The binder covers a helical face of Endoribonuclease L-PSP, from Pseudomonadota, and reaches a neighbouring loop. This surface mixes nonpolar side chains with charged ones, and the binder, a nanobody, meets it through CDR2 and CDR3. All structures and outcomes here are computed, with designs judged at their modelled interfaces; nothing is measured.

Target sequence: MRVEFNMVTGAPKRIAPYSHSVLCGDFLMVTGQMPIDPTTNEWVRGSIENQTMVVMENIKNILMYSQMSIRNIVQCRVFLSSMELYDKFNVVYEKIFVDGDLPARTCIAVSGLAGDADVEIDVIACRRTD

Starting nanobody: QVQLVESGGGLVQAGGSLRLSCAASGYNFSDYSMGWFRQAPGKEREGVAAMNASFGVELYADSVKGRFTISRDKGKNTVYLQMDSLKPEDTATYYCAASLTFSDFGKNWHWGQGTQVTVSS

Here is the predicted structure of the unmutated complex.
Amino acid sequence: MRVEFNMVTGAPKRIAPYSHSVLCGDFLMVTGQMPIDPTTNEWVRGSIENQTMVVMENIKNILMYSQMSIRNIVQCRVFLSSMELYDKFNVVYEKIFVDGDLPARTCIAVSGLAGDADVEIDVIACRRTD
Amino acid sequence: QVQLVESGGGLVQAGGSLRLSCAASGYNFSDYSMGWFRQAPGKEREGVAAMNASFGVELYADSVKGRFTISRDKGKNTVYLQMDSLKPEDTATYYCAASLTFSDFGKNWHWGQGTQVTVSS
């Protein structure tokens, strides 16, 4: 079984002990992404919609490093700073997957996120042979 | 090197409609997020609508939700703002903008020259 620990050019700078992604056979585990602009390494503040878009852009770029796309995502774990953000989050999230299958998902509120962010998302992606 | 040319502004009665167009040229334009901003006399420039390059997700200012629609013709490198149910408060210079980064309407936007929209009561 092939295992690769990746640090991805163009992803946000590492701020803690993790790899950007780990490939294990056909599965790619992507570390929890935060609303950080990878060109400036500054935290993106503001609406949950904007933070979610930044997080998903970071995930997409990490997937592309391993020749995958949003369509390869099979599981998302979503961590919000408050469930008050849930409905607005879902609107943006649904649009991101509009042209594909919806991954399995956990979405919960937590007592705190790195950098006082309002959202963090990790994913598992899977190679497809179709 | 990104160049943006707006058109479609003009004078319209309250309740009317206008469609703004922005023709874009430059390097690999499909990679840019596109947006519309506006500035009324004596006010700060504000974001109106934006479309994310990666996901095609549309964002709108609360003051225009349900009335304005951003759209994009990838084949013609053109972005549109359909403005319906116009109000005198929508009177402003409207600017097309493009950015390689997606964030809060503010960072690293390339701007057009603007087109005037005037809504009479």

Numbering runs sequentially along each chain, without an antibody scheme. Mutations are always in the nanobody. Each mutant is made from, and compared with, the working design, the best so far.

Problem 1. In CDR2, Glu58 grazes target Lys95, while in CDR3, Phe102 rests on target Met53. What does p.Glu58His + p.Phe102Ile do?

Solution. It is predicted to weaken binding greatly and is dropped. No reliable pose emerges. Isoleucine may cover methionine less well than a flat ring, but the lost negative charge near Lys95 could also matter.

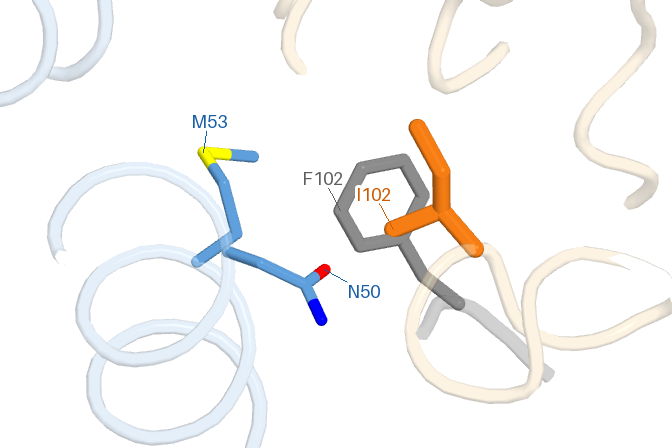
The mutation p.Phe102Ile is overlaid on the earlier pose near target Asn50 and Met53, with old side chains gray, new ones orange and target residues blue. Each close-up shows one of several predicted models, with close polar atoms joined by dashes; the text counts only contacts that most of the models share.

Problem 2. Ser54 in CDR2 hydrogen-bonds to target Glu57, and Thr101 in CDR3 brushes target Asp37 and Thr39. How does p.Ser54Ile + p.Thr101Gln fare?

Solution. Binding is predicted to weaken sharply, so the working design stays. The mutant cannot be placed with confidence. Isoleucine lacks serine's hydrogen-bonding hydroxyl, a possible cause alongside the longer side chain at 101.

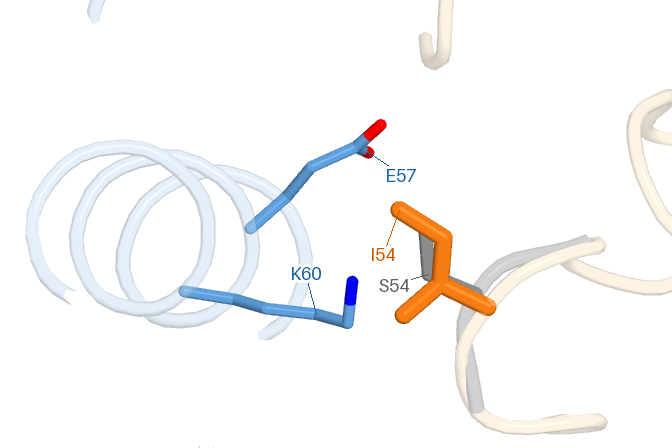
Here p.Ser54Ile is shown with target Glu57 and Lys60.

Problem 3. Phe55 in CDR2 nestles among target Met53, Met56, Glu57, Lys60, Ile70 and Ile96, and Phe102 shares Met53. What follows from p.Phe55His + p.Phe102Ile?

Solution. This pair is predicted to weaken binding greatly and is discarded. Its pose is uncertain. Polar histidine probably suits the largely nonpolar pocket poorly, though p.Phe102Ile may contribute.

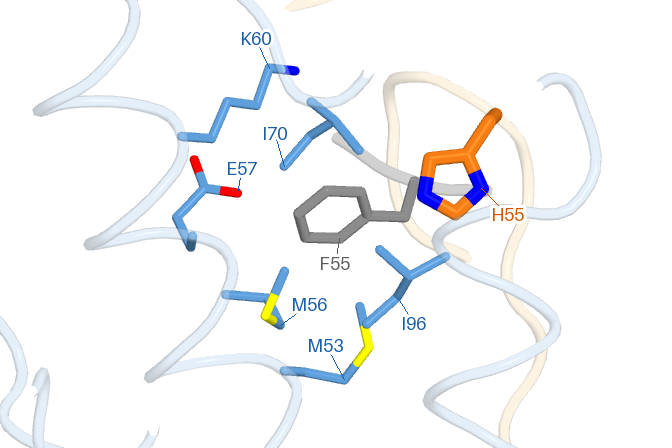
The mutation p.Phe55His is overlaid on the earlier pose among target Met53, Met56, Ile70 and Ile96.

Problem 4. Ser103 and Asp104 in CDR3 only skim target Asn50. What is the effect of p.Ser103Gly + p.Asp104Asn?

Solution. The mutant is predicted to strengthen binding and becomes the working design. Asn104 hydrogen-bonds to the backbone of target Trp43 and Arg45 and packs against Val44, while Gly103 lightly touches target Asp37, Val44 and Val54. Unlike aspartate, asparagine can donate hydrogen bonds, and flexible glycine may help position it.

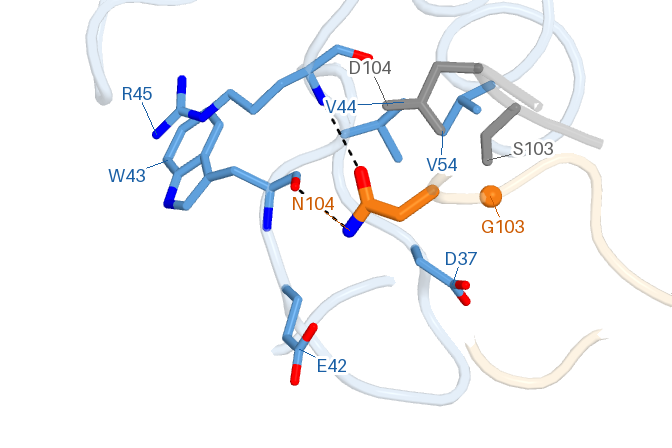
The mutations p.Ser103Gly + p.Asp104Asn appear by target Trp43, Val44 and Arg45, with the old binder overlaid on the new pose.

Problem 5. Ser30 in CDR1 has no lasting target contact. Asn52 in CDR2 lies against target Met53 and now hydrogen-bonds to Glu57. What about p.Ser30Asp + p.Asn52Ser?

Solution. These mutations are predicted to strengthen binding, and both are kept. Asp30 stays off the interface. Ser52 retains the Met53 contact without the hydrogen bond, and nanobody Leu59 joins it on Met53. A smaller residue at 52 may let CDR2 settle closer.

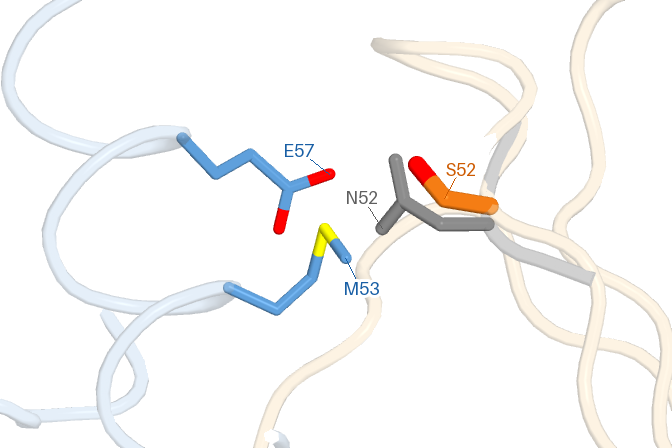
Here p.Asn52Ser is shown beside target Met53 and Glu57.

Problem 6. Phe55 fills the pocket by target Met56, Ile70 and Ile96, and Phe105 in CDR3 grazes target Asn50. How does p.Phe55Arg + p.Phe105Leu compare?

Solution. It is predicted to weaken binding severely, and neither mutation is kept. Modelling finds no dependable arrangement. Burying arginine's charge near target Lys60 is probably costly, although losing the ring at 105 may also count.

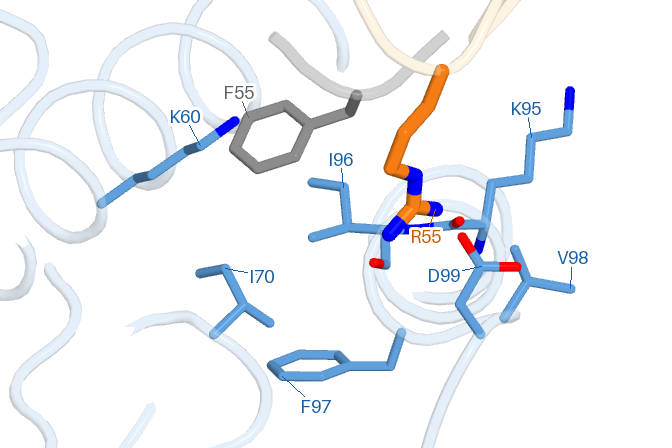
The mutation p.Phe55Arg is overlaid on the earlier pose near target Lys60, Ile70, Lys95 and Ile96.

Problem 7. Leu59 in CDR2 packs against target Glu49 and Met53, while Thr101 brushes target Asp37, Thr39 and Glu57. What does p.Leu59Tyr + p.Thr101Trp bring?

Solution. The pair is predicted to weaken binding by a wide margin and is set aside. With no trustworthy pose, crowding by either large ring is only a guess.

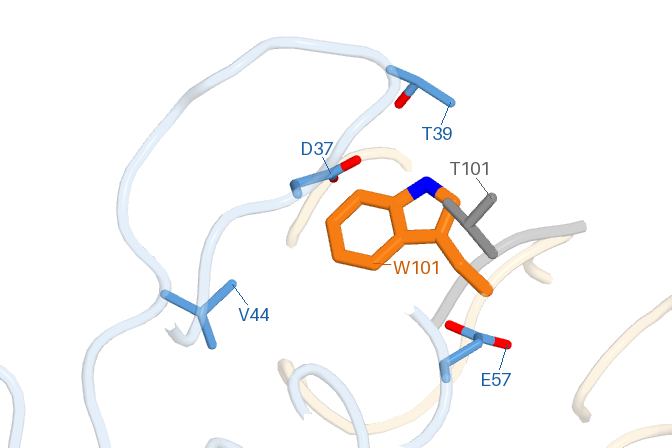
The mutation p.Thr101Trp is overlaid on the earlier pose near target Asp37, Thr39, Val44 and Glu57.

Problem 8. Phe102 lies on target Asn50 and Met53, its backbone hydrogen-bonded to Glu57. Gly103 skims target Asp37, Val44, Val54 and Glu57. What happens with p.Phe102Asn + p.Gly103Phe?

Solution. Moving the ring along is predicted to weaken binding greatly, so the working design stands. The complex is left uncertain. Asparagine probably covers Met53 poorly, and position 103 may lack room for phenylalanine.

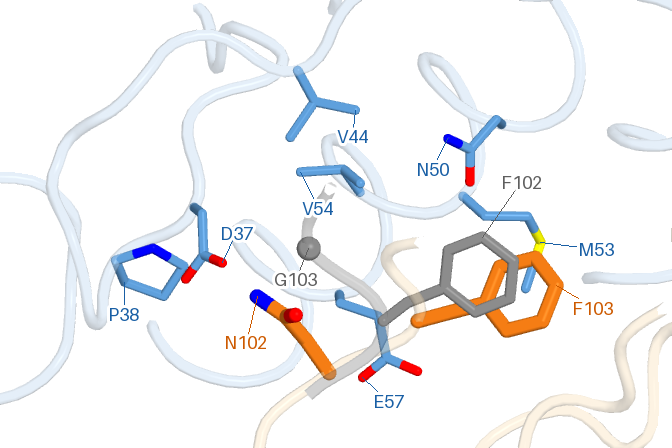
Here p.Phe102Asn + p.Gly103Phe are shown with target Asp37, Val44, Asn50, Met53 and Val54.

Problem 9. Phe55 and Leu59 both touch target Met53, the former from its pocket and the latter beside target Glu49. How does p.Phe55Ile + p.Leu59Asp do?

Solution. Binding is predicted to weaken drastically, and the mutant is dropped. No convincing pose is found. Isoleucine may underfill the pocket, while aspartate would put a negative charge near Glu49.

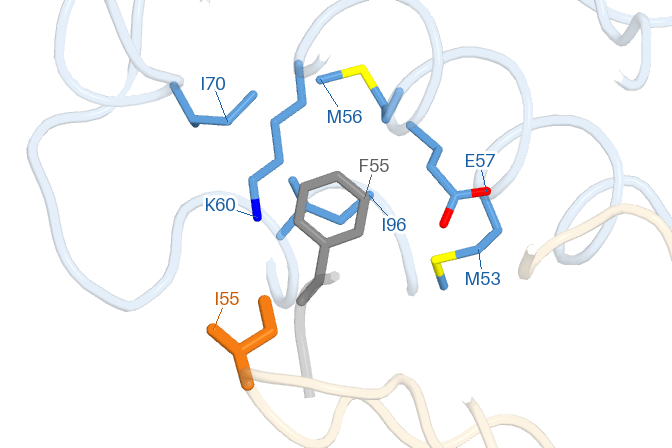
The mutation p.Phe55Ile is overlaid on the earlier pose among target Met53, Met56, Ile70 and Ile96.

Problem 10. Ser33 in CDR1 makes no consistent target contact, and Leu100 in CDR3 grazes target Glu57. What comes of p.Ser33Asn + p.Leu100Lys?

Solution. The combination is predicted to strengthen binding and becomes the working design. Asn33 just reaches Glu57, and Lys100 has no stable contact. Elsewhere, the backbones of Gly103 and Phe105 gain hydrogen bonds to target Asn50, Asn104 gains one to the target's Arg45 backbone, and Ser54 loses its bond to Glu57. The benefit may be indirect, through the shape of CDR3.

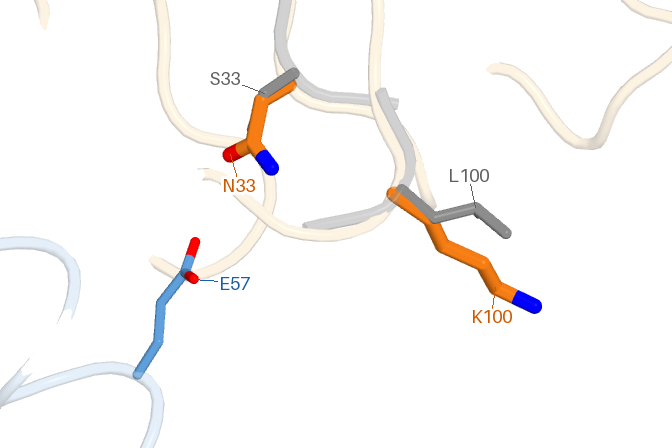
The mutations p.Ser33Asn + p.Leu100Lys are shown with target Glu57.

Problem 11. Ser54 and Glu58 now make backbone hydrogen bonds to target Lys60 and Lys95, respectively. What does p.Ser54Glu + p.Glu58Asn change?

Solution. It is predicted to weaken binding and is not kept. Glu54 packs against target Glu57 and Lys60, forming a salt bridge with the lysine. Asn58 preserves the backbone bond, but Phe105 loses its bond to target Asn50. That loss, repulsion from Glu57 or the missing charge at 58 may outweigh the bridge.

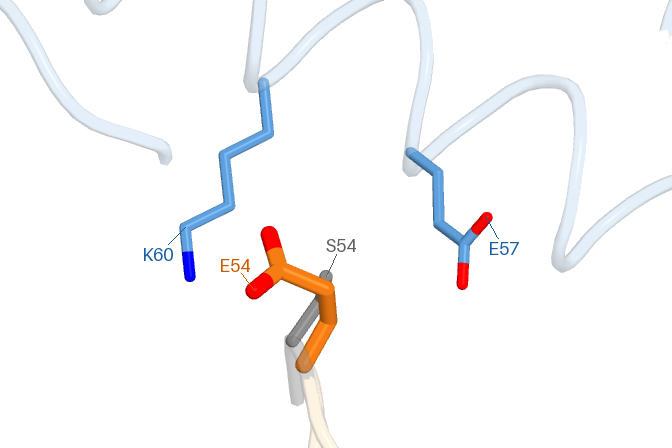
Here p.Ser54Glu is shown with target Glu57 and Lys60.

Problem 12. Gly103 bonds through its backbone to target Asn50, while Asn104 holds the target loop at Trp43, Val44 and Arg45. How does p.Gly103Ser + p.Asn104Pro fare?

Solution. These mutations are predicted to weaken binding greatly and are discarded. Ser103 hydrogen-bonds to target Asp37, and Pro104 rests on Val44 and Asn50 without bonding to the loop. CDR2 shifts too: Ser54 trades its backbone bond for hydrogen bonds to target Glu57 and Lys60, Ser52 leaves Met53, and Glu58 loses its bond to Lys95. Proline's inability to donate hydrogen bonds is one likely cause.

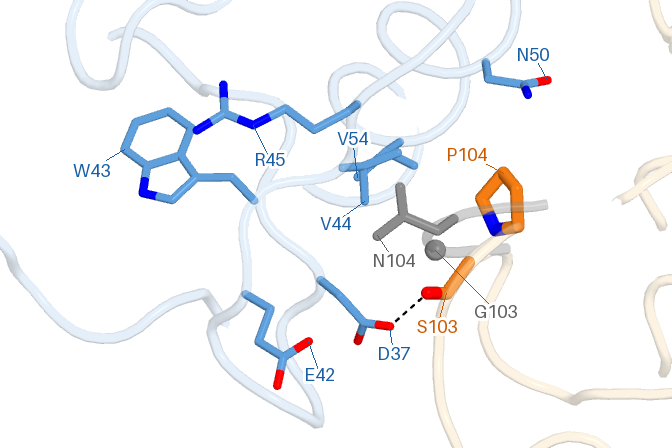
The mutations p.Gly103Ser + p.Asn104Pro appear with target Asp37, Trp43, Val44, Arg45 and Asn50.

Problem 13. Phe55 occupies its pocket by target Ile70 and Ile96, and Asn104 bonds to the backbone of target Trp43 and Arg45. What about p.Phe55Tyr + p.Asn104Met?

Solution. Binding is predicted to weaken steeply, leaving the working design unchanged. The pose is unresolved. Tyrosine's hydroxyl may not suit the pocket, and methionine cannot replace the amide's hydrogen bonds.

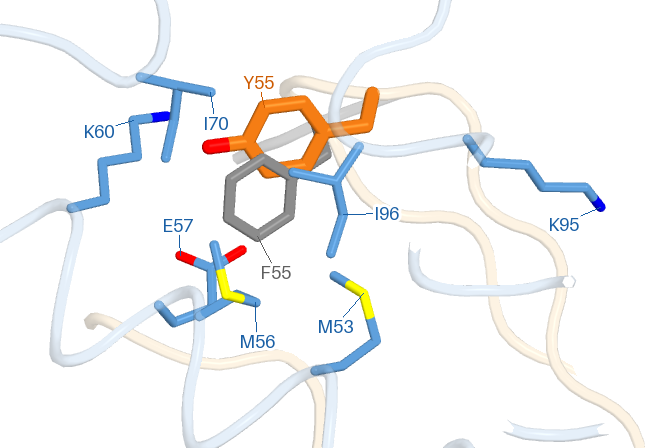
Here p.Phe55Tyr is shown among target Met53, Met56, Lys60, Ile70 and Ile96.

Problem 14. Ser52 touches target Met53, and Asn104 grips target Trp43, Val44 and Arg45. What results from p.Ser52Tyr + p.Asn104Gln?

Solution. The mutant is predicted to weaken binding greatly and is set aside. Tyr52 packs on Met53 and hydrogen-bonds to target Asn50, while Gln104 keeps only the Trp43 bond. Ser54 regains its bond to target Glu57, and Phe102 shifts from Asn50 toward target Val54 and Glu57. Gly103 and Phe105 both lose their Asn50 bonds, suggesting that the larger side chains displace CDR3.

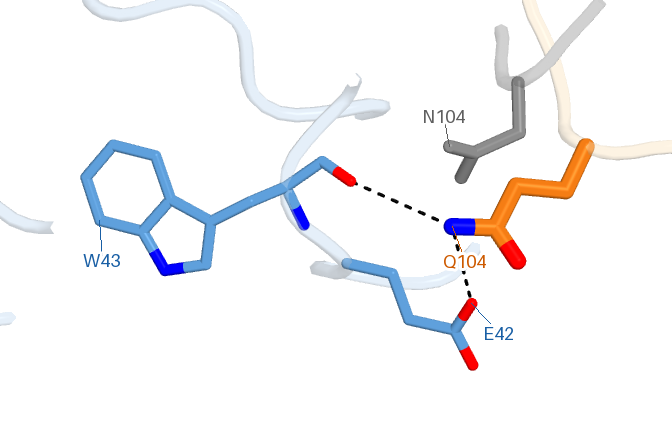
The mutation p.Asn104Gln appears by target Glu42 and Trp43, with the old binder overlaid on the new pose.

Problem 15. Gly103 bonds to target Asn50, and Asn104 to the backbone of target Trp43 and Arg45. What does p.Gly103Ser + p.Asn104Glu do?

Solution. It is predicted to weaken binding, so the working design remains. Both new residues merely skim the target around Val44 and Asn50. Ser52 also leaves target Met53, and Phe105 loses its Asn50 bond. Glutamate, like the original aspartate, probably lacks the donor this loop favors, though serine may share responsibility.

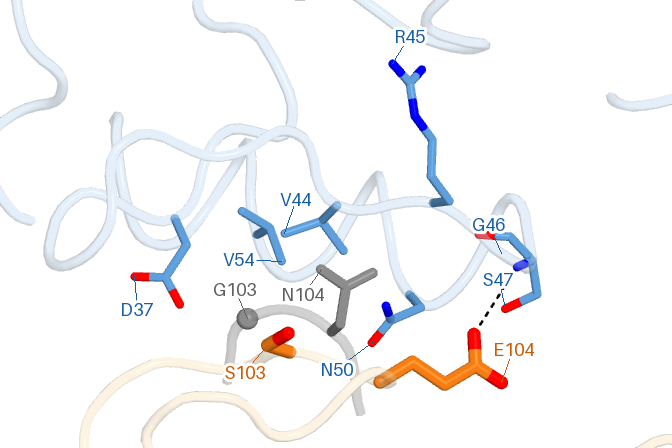
Here p.Gly103Ser + p.Asn104Glu are shown with target Asp37, Val44, Arg45, Gly46 and Asn50.

The best design overall is mutant 10, carrying p.Ser30Asp + p.Ser33Asn + p.Asn52Ser + p.Leu100Lys + p.Ser103Gly + p.Asp104Asn. It is predicted to strengthen binding greatly over the start, with moderate confidence in the modelled interface.

Final nanobody: QVQLVESGGGLVQAGGSLRLSCAASGYNFDDYNMGWFRQAPGKEREGVAAMSASFGVELYADSVKGRFTISRDKGKNTVYLQMDSLKPEDTATYYCAASKTFGNFGKNWHWGQGTQVTVSS

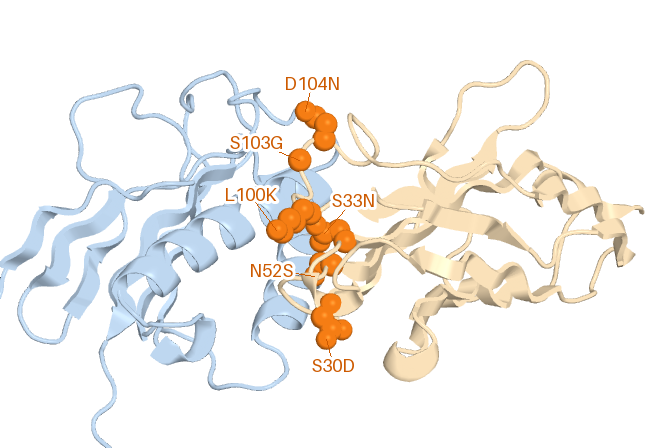
The final complex is shown with the target pale blue, the binder pale orange and side chains differing from the start as orange spheres.

Because mutations come in pairs, individual preferences are inferences. On the target's helical face, the predictions favor nanobody Phe55 in the pocket by Met56, Ile70 and Ile96, with nonpolar Val57, Leu59 and Phe102 around Met53 and small serines at 52 and 54. In CDR3 they favor Gly103, whose backbone joins that of Phe105 in bonding to target Asn50, and the short, neutral amide of Asn104 against the target loop from Trp43 to Arg45. Salt bridges from nanobody Asp62 to target Lys88 and nanobody Lys107 to target Glu42 complete the modelled interface, though neither is tested.

The predictions argue against replacing Phe55 or Phe102, adding bulk at 52, 101 or 103, putting an acidic, longer or nonpolar residue at 104, and gaining a new contact at the expense of CDR3's hydrogen bonds.